Substitutions in a minibinder against a CopC domain-containing protein

The surface covered by the starting binder had two parts: a greasy helical stretch near the target's N-terminus, and a patch where strands, loops and a short helix presented hydrophobic and polar side chains together. The target was a CopC domain-containing protein from Caulobacterales, and the binder was an 86-residue minibinder. All structures and changes in binding described here were computed, not measured.

Target sequence: MSKILFRAGVGALLAAALVTQASAHAHLVASEPANNAMGAAPKTIALHFSETLMPKFSKIEVSMNGAAVPVKAEIAKDTMTAVPASPFAPGTYQVKWHAVTADSHSVDGTVSFMVH

Starting binder: NSASENISPEARAQLDAAAAEIIKNYFEAGGSSEDDFPEFVRATFKNQASRIERQVEGVTEEDVDAFVEENMDRILEMYREFLASQ

Co-folded model of the target and the binder:
């Protein structure tokens, strides 16, 4: 059997699986801090998703009163983390996330928390 | 004989449908660069192969990579046609 014909068969199988209705979209499973939580300044923000992410195409951003808050983001497997460049000051924060899942679908969302 | 001349019409249609879905998903994911698009395609097929790995014996990562590369020119042409239609 030609290697080219074998690979075309493999590719057709993978393509069929991509277009089936069995795909599940990612959703946020948990966040630390929890959405709308009020408390002490967290040392890190962690978001856990239901699916593996594509790190290069996924994103997490933090803001306070519309102004960007510098963070070091790391996205791997089903998790996004954000470590602030300096401790979170008191205030209300928005975490805007963009998740691109392993099956190439994307979902957006936000998490809010308050530091006192 | 080229591989494209030996592929069944149904297999070709499935591959084209998958490419169209990937193109749509790329733009919905915020993709805009043609330079990044091939990596998005490769990641999508590789991840799908990993998802069904236990159900498809004898398929290697090399087979998946080779399939993607053998079809990338067509997928890129479809991508460019999609851009022109916007």
């Amino acid at each position: 059997m030609s290697k080219i014909l074998f690979r075309a068969g493999v590719g057709a199988l993978l393509a069929a699986a991509l277009v089936t209705q069995a795909s599940a979209h990612a959703h946020l499973v948990a966040s630390e801090p929890a959405n709308n939580a009020m408390g002490a300044a967290p040392k890190t923000i962690a978001l856990h998703f239901s699916e593996t992410l594509m790190p290069k195409f996924s994103k997490i951003e933090v803001s306070m009163n519309g102004a960007a808050v510098p963070v070091k983001a790391e996205i791997a497997k089903d998790t996004m983390t954000a470590v602030p460049a300096s401790p979170f000051a008191p205030g209300t924060y928005q975490v805007k996330w963009h998740a691109v899942t392993a099956d190439s679908h994307s979902v957006d969302g936000t998490v809010s928390f308050m530091v006192h | 004989n080229s591989a494209s001349e030996n592929i069944s019409p149904e297999a070709r249609a499935q591959l084209d449908a998958a490419a169209a879905e990937i193109i749509k998903n790329y733009f919905e994911a915020g993709g805009s660069s043609e330079d990044d698009f091939p990596e998005f395609v490769r990641a999508t097929f590789k991840n799908q192969a990993s998802r069904i790995e236990r159900q498809v014996e004898g398929v290697t990562e090399e087979d998946v990579d080779a399939f993607v590369e053998e079809n990338m020119d067509r997928i890129l042409e479809m991508y460019r046609e999609f851009l022109a239609s916007q």

Binder helix 1 ran along target strand residues His98 and Ser104 to Ser106. Helix 2 set Phe40 among target Met54, Phe57 and Val100 and continued past Leu18 and Leu14, while helix 3 met target Phe6 and Arg7. Each step below altered the incumbent, the best design so far.

1. A29L likely made the binder far looser than the starting design. In helix 1, Ala29 had rested against target Val100 and formed a backbone hydrogen bond with His98. With leucine, the binder could not be placed reliably, suggesting that this close approach to the strand left little room for a larger side chain. Alanine stayed.

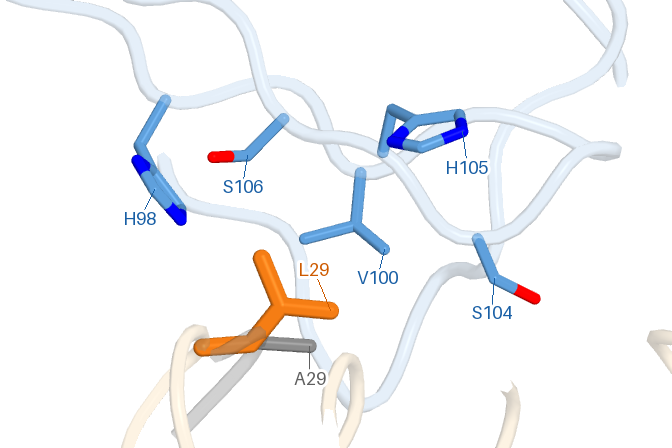
A29L near target His98, Val100 and Ser104 to Ser106, with the old side chain gray, the new one orange and target residues blue. The close-ups each come from a single predicted structure, whose polar contacts are dashed; the text counts only contacts that most of the models share.

2. With E21R/I22L, the incumbent was predicted to be matched as a binder, and it remained in place. In helix 1, Glu21 had hydrogen-bonded to target His105, whereas Arg21 lay against Val19 and bonded to its backbone, perhaps an even trade. Binder position 22 merely grazed the target, first at Leu18 and then at Ser104.

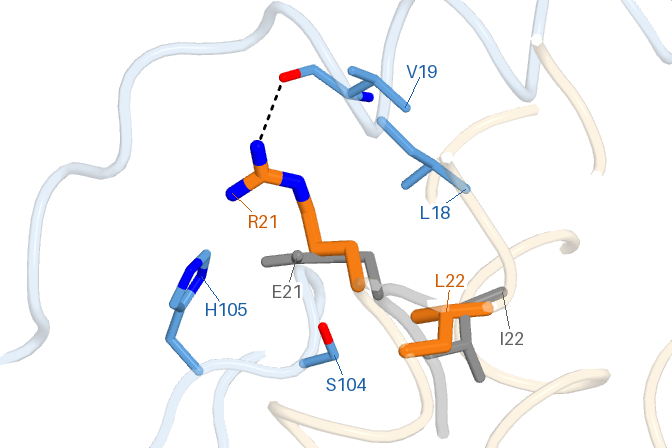
E21R/I22L with target Leu18, Val19, Ser104 and His105.

3. In silico, L15D lowered affinity and was discarded. Leu15 in helix 1 had only brushed target Ala15, yet aspartate left the binding arrangement uncertain. So faint a contact explained little, although a charge may have been costly in these nonpolar surroundings or unsettled the binder's own fold.

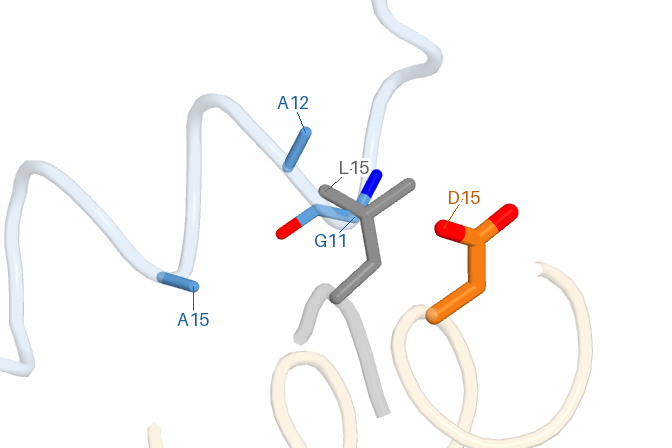
L15D with target Gly11, Ala12 and Ala15.

4. V56T likely left the binder neither tighter nor looser, and was not kept. Val56, in a binder loop, had leaned on target Leu13, which the similarly shaped but more polar threonine scarcely reached. That hydrophobic contact apparently contributed little.

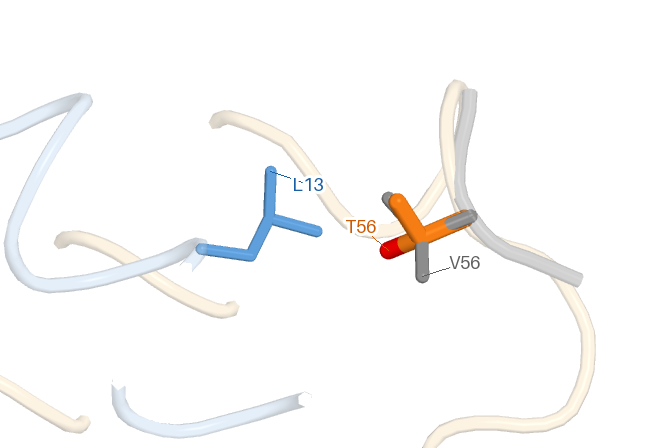
V56T beside target Leu13.

5. The D63Q variant was expected to bind about as well as the incumbent, which stood. Aspartate and glutamine both lay against target Phe6 from helix 3, so the negative charge seemed unimportant there.

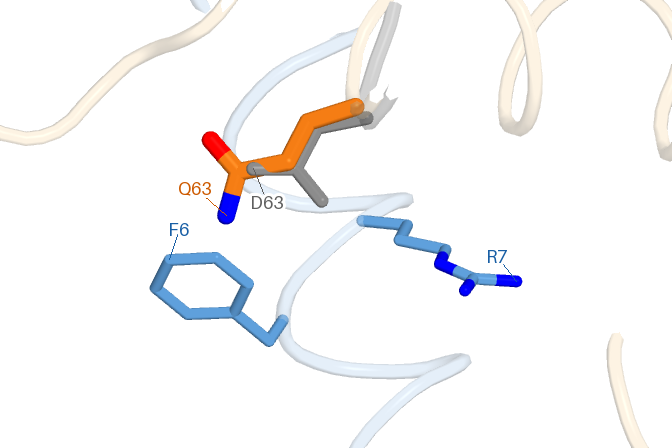
D63Q with target Phe6 and Arg7.

6. A43E/Q48M raised the computed affinity and became the incumbent. In helix 2, Glu43 kept alanine's contact with target Met54 and added a salt bridge to Lys56. Met48 retained glutamine's contacts with target Ala17 and Leu18, plausibly suiting those nonpolar partners better, and also reached Asp103. Elsewhere, binder Ile22 settled against target Leu18, binder Glu39 met Phe57, and binder Arg51 paired with target Glu51. Neither substitution could be credited alone.

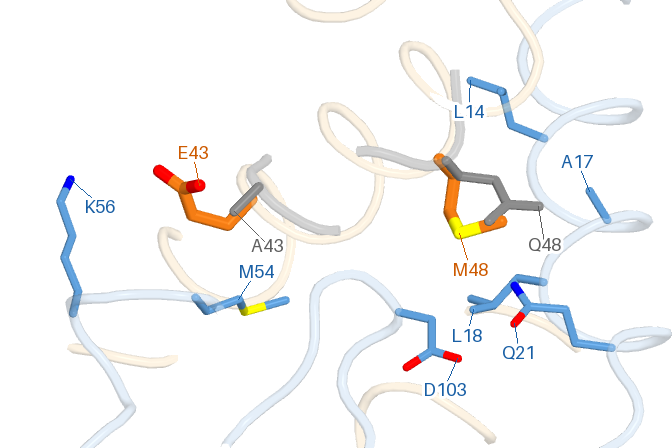
A43E/Q48M with target residues including Ala17, Leu18, Met54, Lys56 and Asp103.

7. F40I likely made a much looser binder and was rejected. Phe40 in helix 2 had nestled among target Met54, Phe57, Val100 and Ser104, and no dependable complex emerged with isoleucine. A smaller, branched side chain probably could not span the surface that the aromatic ring had covered.

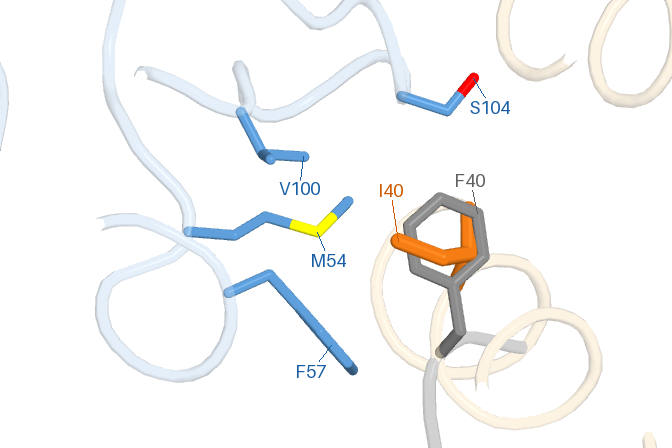
F40I among target Met54, Phe57, Val100 and Ser104.

8. Against T44R/F67L, the incumbent remained the better predicted binder. Thr44 in helix 2 had touched target Leu18 and Ser104; arginine lay along Asp103 and Ser104, hydrogen-bonding to Gln21 and the Asp103 backbone. In helix 3, position 67 moved from target Ala8 and Gly11 to Val10. Binder Asp36 gained a salt bridge to target Lys56, but binder Ala18, Ile22 and Phe40 lost their respective contacts with Ala15, Leu18 and Val100. Lost hydrophobic packing may have outweighed the polar gains, with either substitution responsible.

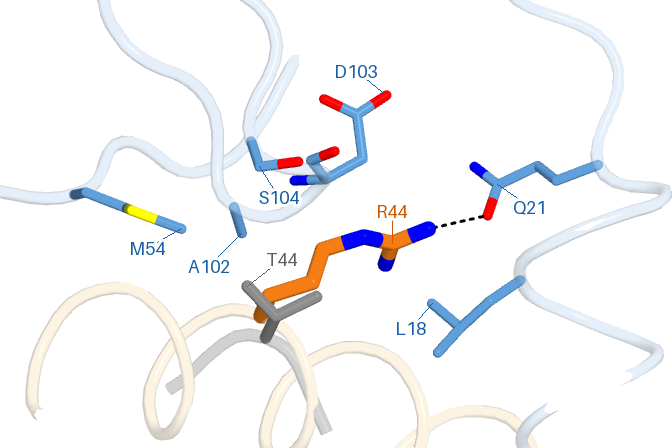
T44R with target Leu18, Gln21, Met54 and Ala102 to Ser104.

9. In silico, G31L increased affinity, and it was carried forward. Gly31, in the loop after helix 1, had made no lasting target contact, whereas leucine reached target Phe57. Covering more of that ring apparently outweighed the loss of binder Glu28's backbone hydrogen bond to target Ser106 and binder Asp63's salt bridge to Lys3.

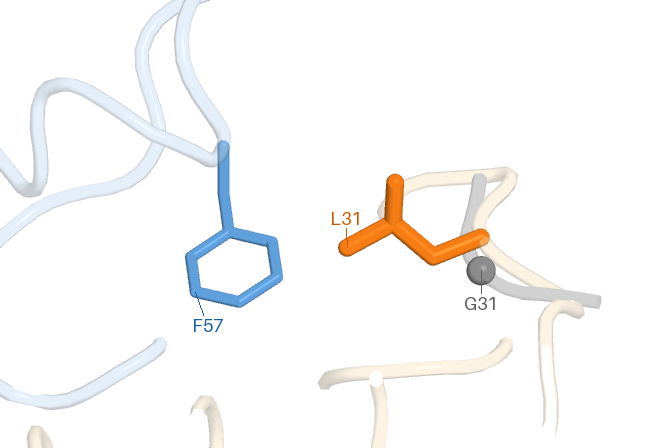
G31L beside target Phe57.

10. T44V/N47E likely neither tightened nor loosened binding, so the incumbent stood. In helix 2, Val44 preserved threonine's contacts with target Leu18 and Ser104, while Glu47 stayed against Ala102 but lost asparagine's hydrogen bond to its backbone. Binder Met48 left target Ala17. New contacts from binder Ala18 to target Leu18, and from binder Asp36 to Lys56 and Phe57, may have compensated.

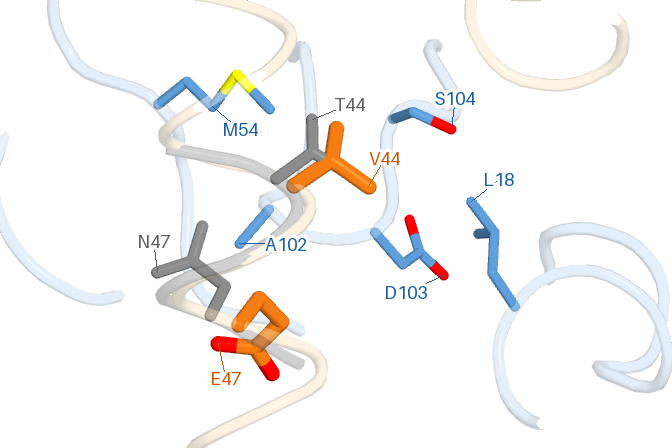
T44V/N47E with target Leu18, Met54 and Ala102 to Ser104.

11. The K46D variant was predicted to outperform the incumbent and replaced it. Neither lysine nor aspartate at this helix 2 position held a consistent target contact, so the benefit was presumably indirect. The binder shifted on the target: its Glu21 met Val19, its Asp36 formed a salt bridge with Lys56, and its Thr44 reached Asp103, while its Met48 parted from Ala17.

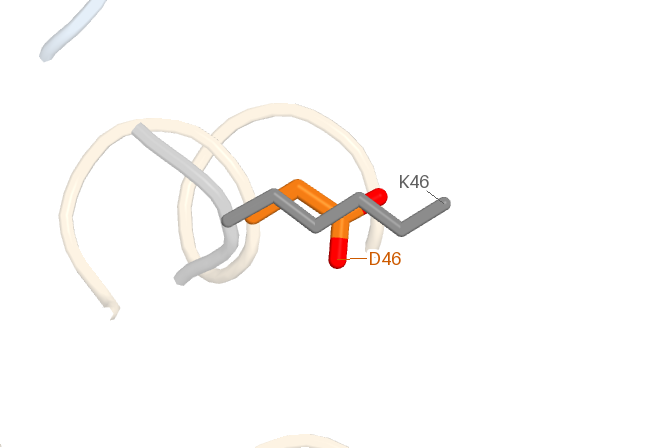
K46D, with the old binder laid onto the new pose and no target residue near enough to draw.

12. E10A/S33D left the computed affinity about the same and was set aside. Binder positions 10, in helix 1, and 33, in a loop, had no stable target contact before or after, consistent with their tolerating this change in charges.

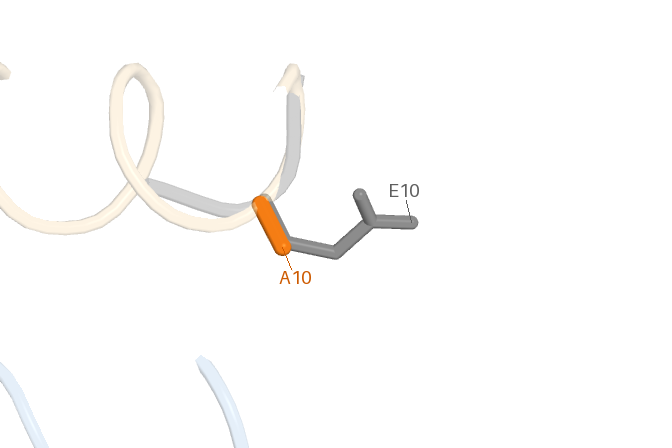
E10A, with no target residue close enough to show.

13. M48V likely gave a binder of similar strength, and methionine stayed. In the shifted pose, Met48 in helix 2 rested on target Val19; valine did too, and also touched Asp103. Binder Ala17, Ile22 and Val56 gained contacts with target Ala15, Val19 and Leu18, respectively, without evident benefit. Either hydrophobic side chain seemed adequate.

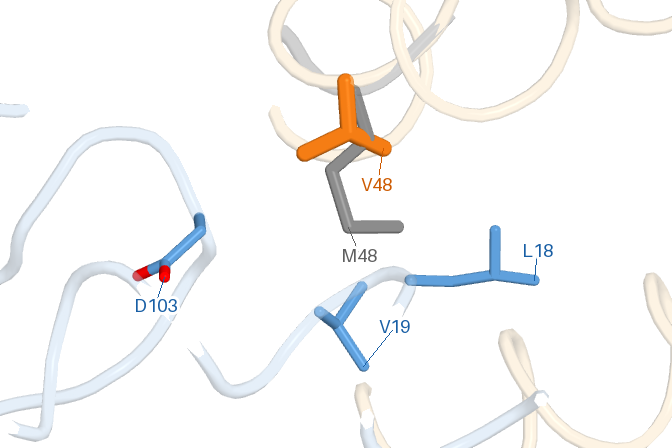
M48V with target Leu18, Val19 and Asp103.

14. Compared with N25L, the incumbent was modelled as the better binder and was retained. Leucine preserved this helix 1 position's contacts with target Ser104 and His105 but could not supply asparagine's hydrogen bond to Ser104. The pose moved, bringing binder Ile7, Ala18 and Ile22 onto target Ala8, Ala15 and Leu18, while separating binder Glu21 from Val19 and binder Glu39 from Lys56. The added packing apparently did not repay the lost hydrogen bond and salt bridge.

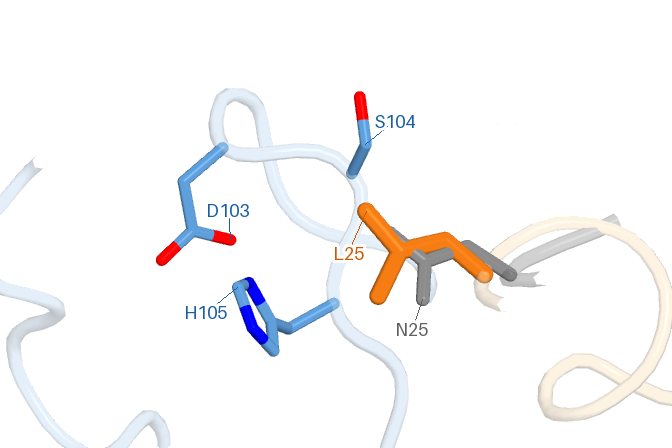
N25L with target Asp103, Ser104 and His105, the old binder overlaid on the new pose.

15. In silico, Q55R did not appreciably alter affinity and was dropped. Glutamine and arginine both lay against target Leu18 from the end of helix 2, probably through their methylene groups, and the added charge found no partner.

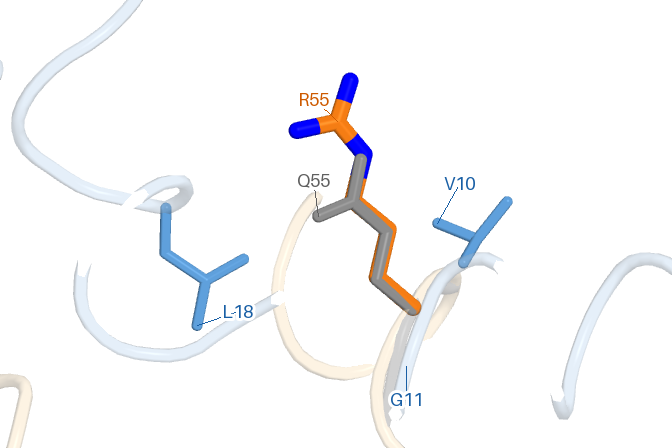
Q55R with target Val10, Gly11 and Leu18, the old binder overlaid on the new pose.

16. R51A likely made the binder no tighter or looser, leaving the incumbent in place. Arg51 in helix 2 had touched target Leu18 and hydrogen-bonded to its backbone, and alanine did neither. Those interactions may have only just repaid the cost of immobilizing a long, well-hydrated side chain.

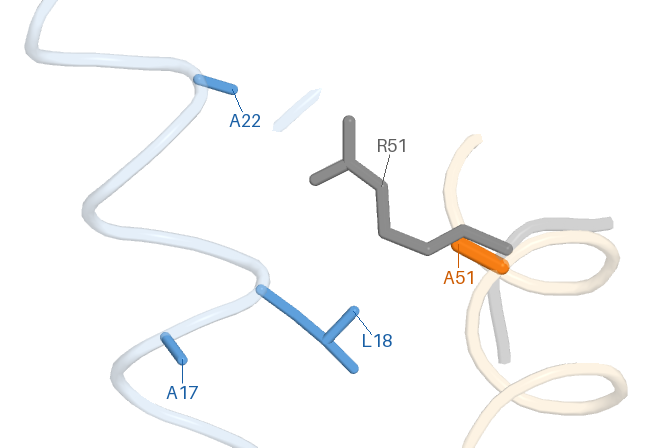
R51A with target Ala17, Leu18 and Ala22.

17. E39R was predicted to bind less well than the incumbent and was rejected. Glu39 in helix 2 had formed a salt bridge with target Lys56. Arginine touched Lys56 and Phe57 but put positive charges close together, a plausible cause of the decline. The pose also shifted, and binder Met48 lost target Val19.

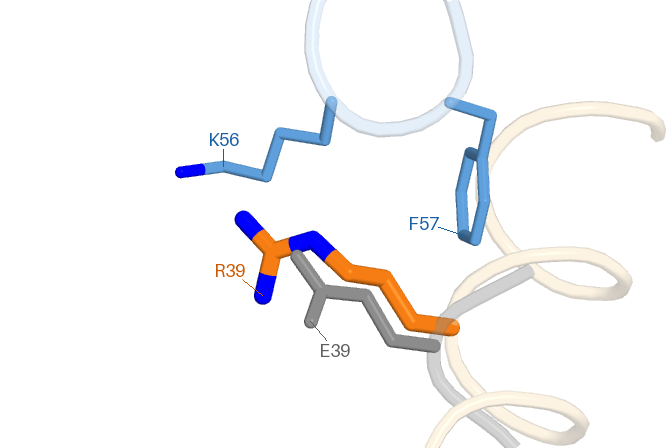
E39R with target Lys56 and Phe57, the old binder overlaid on the new pose.

18. A29N sharply lowered the computed affinity and was discarded. Asparagine hydrogen-bonded to target Ser106 and the Ser104 backbone, but Ala29's backbone bond to target His98 disappeared, as did binder Phe40's contact with Val100. Taken with A29L, this suggested that extra bulk, whether polar or greasy, disturbed the fit of helix 1 against the strands.

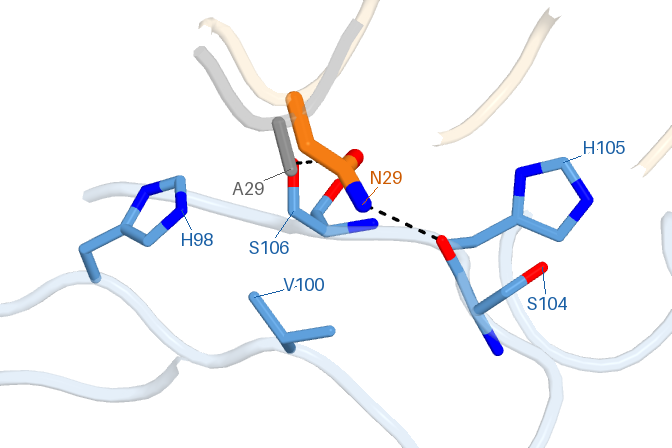
A29N with target His98, Val100 and Ser104 to Ser106.

19. I22V likely left binding strength about where it was, and was not adopted. Both side chains only skimmed target Ser104 from helix 1, so removing a carbon changed little at the interface.

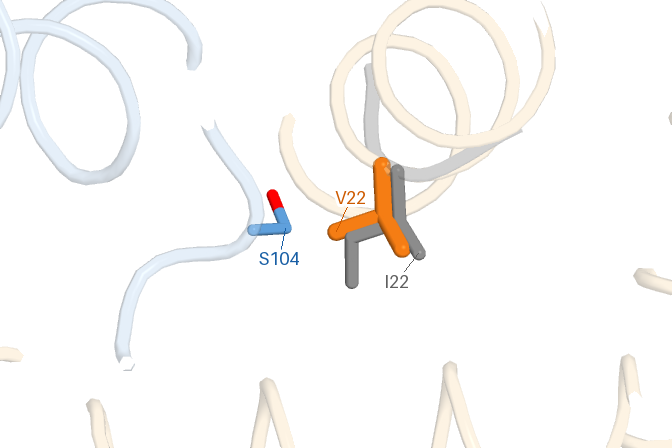
I22V beside target Ser104.

The best design overall was the incumbent from step 11, carrying G31L/A43E/K46D/Q48M. It was predicted to bind far better than the start, with a confidently modelled interface.

Final binder: NSASENISPEARAQLDAAAAEIIKNYFEAGLSSEDDFPEFVRETFDNMASRIERQVEGVTEEDVDAFVEENMDRILEMYREFLASQ

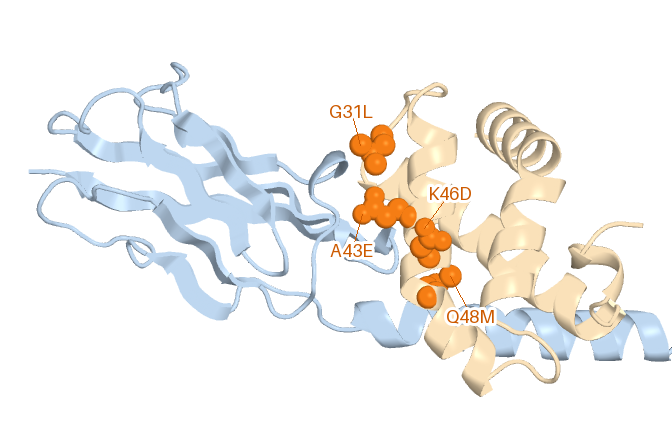
The final complex, with the target pale blue, the binder pale orange and side chains that differ from the start as orange spheres.

The predictions favored a binder that fitted closely around target Met54, Lys56, Phe57 and the neighboring strands. That meant an aromatic Phe40 on the hydrophobic patch, a small Ala29 beside target His98, a hydrogen-bonding Asn25 at Ser104 and a hydrophobic Leu31 against Phe57. Near target Lys56 they favored acidic side chains, with binder Asp36 and Glu39 supplying the final salt bridges. Binder Glu43 and Met48 helped when introduced together, and Asp46 helped without steady target contact.

Along the target helix bearing Leu18 and Val19, the predictions were more permissive, accepting methionine or valine at binder position 48 and changes at 21, 22, 51 and 55. Compact threonine or valine suited position 44. They argued against enlarging binder Ala29, trading Phe40 for isoleucine, making position 25 nonpolar, putting a positive charge at 39 or aspartate at 15, and combining Arg44 with Leu67.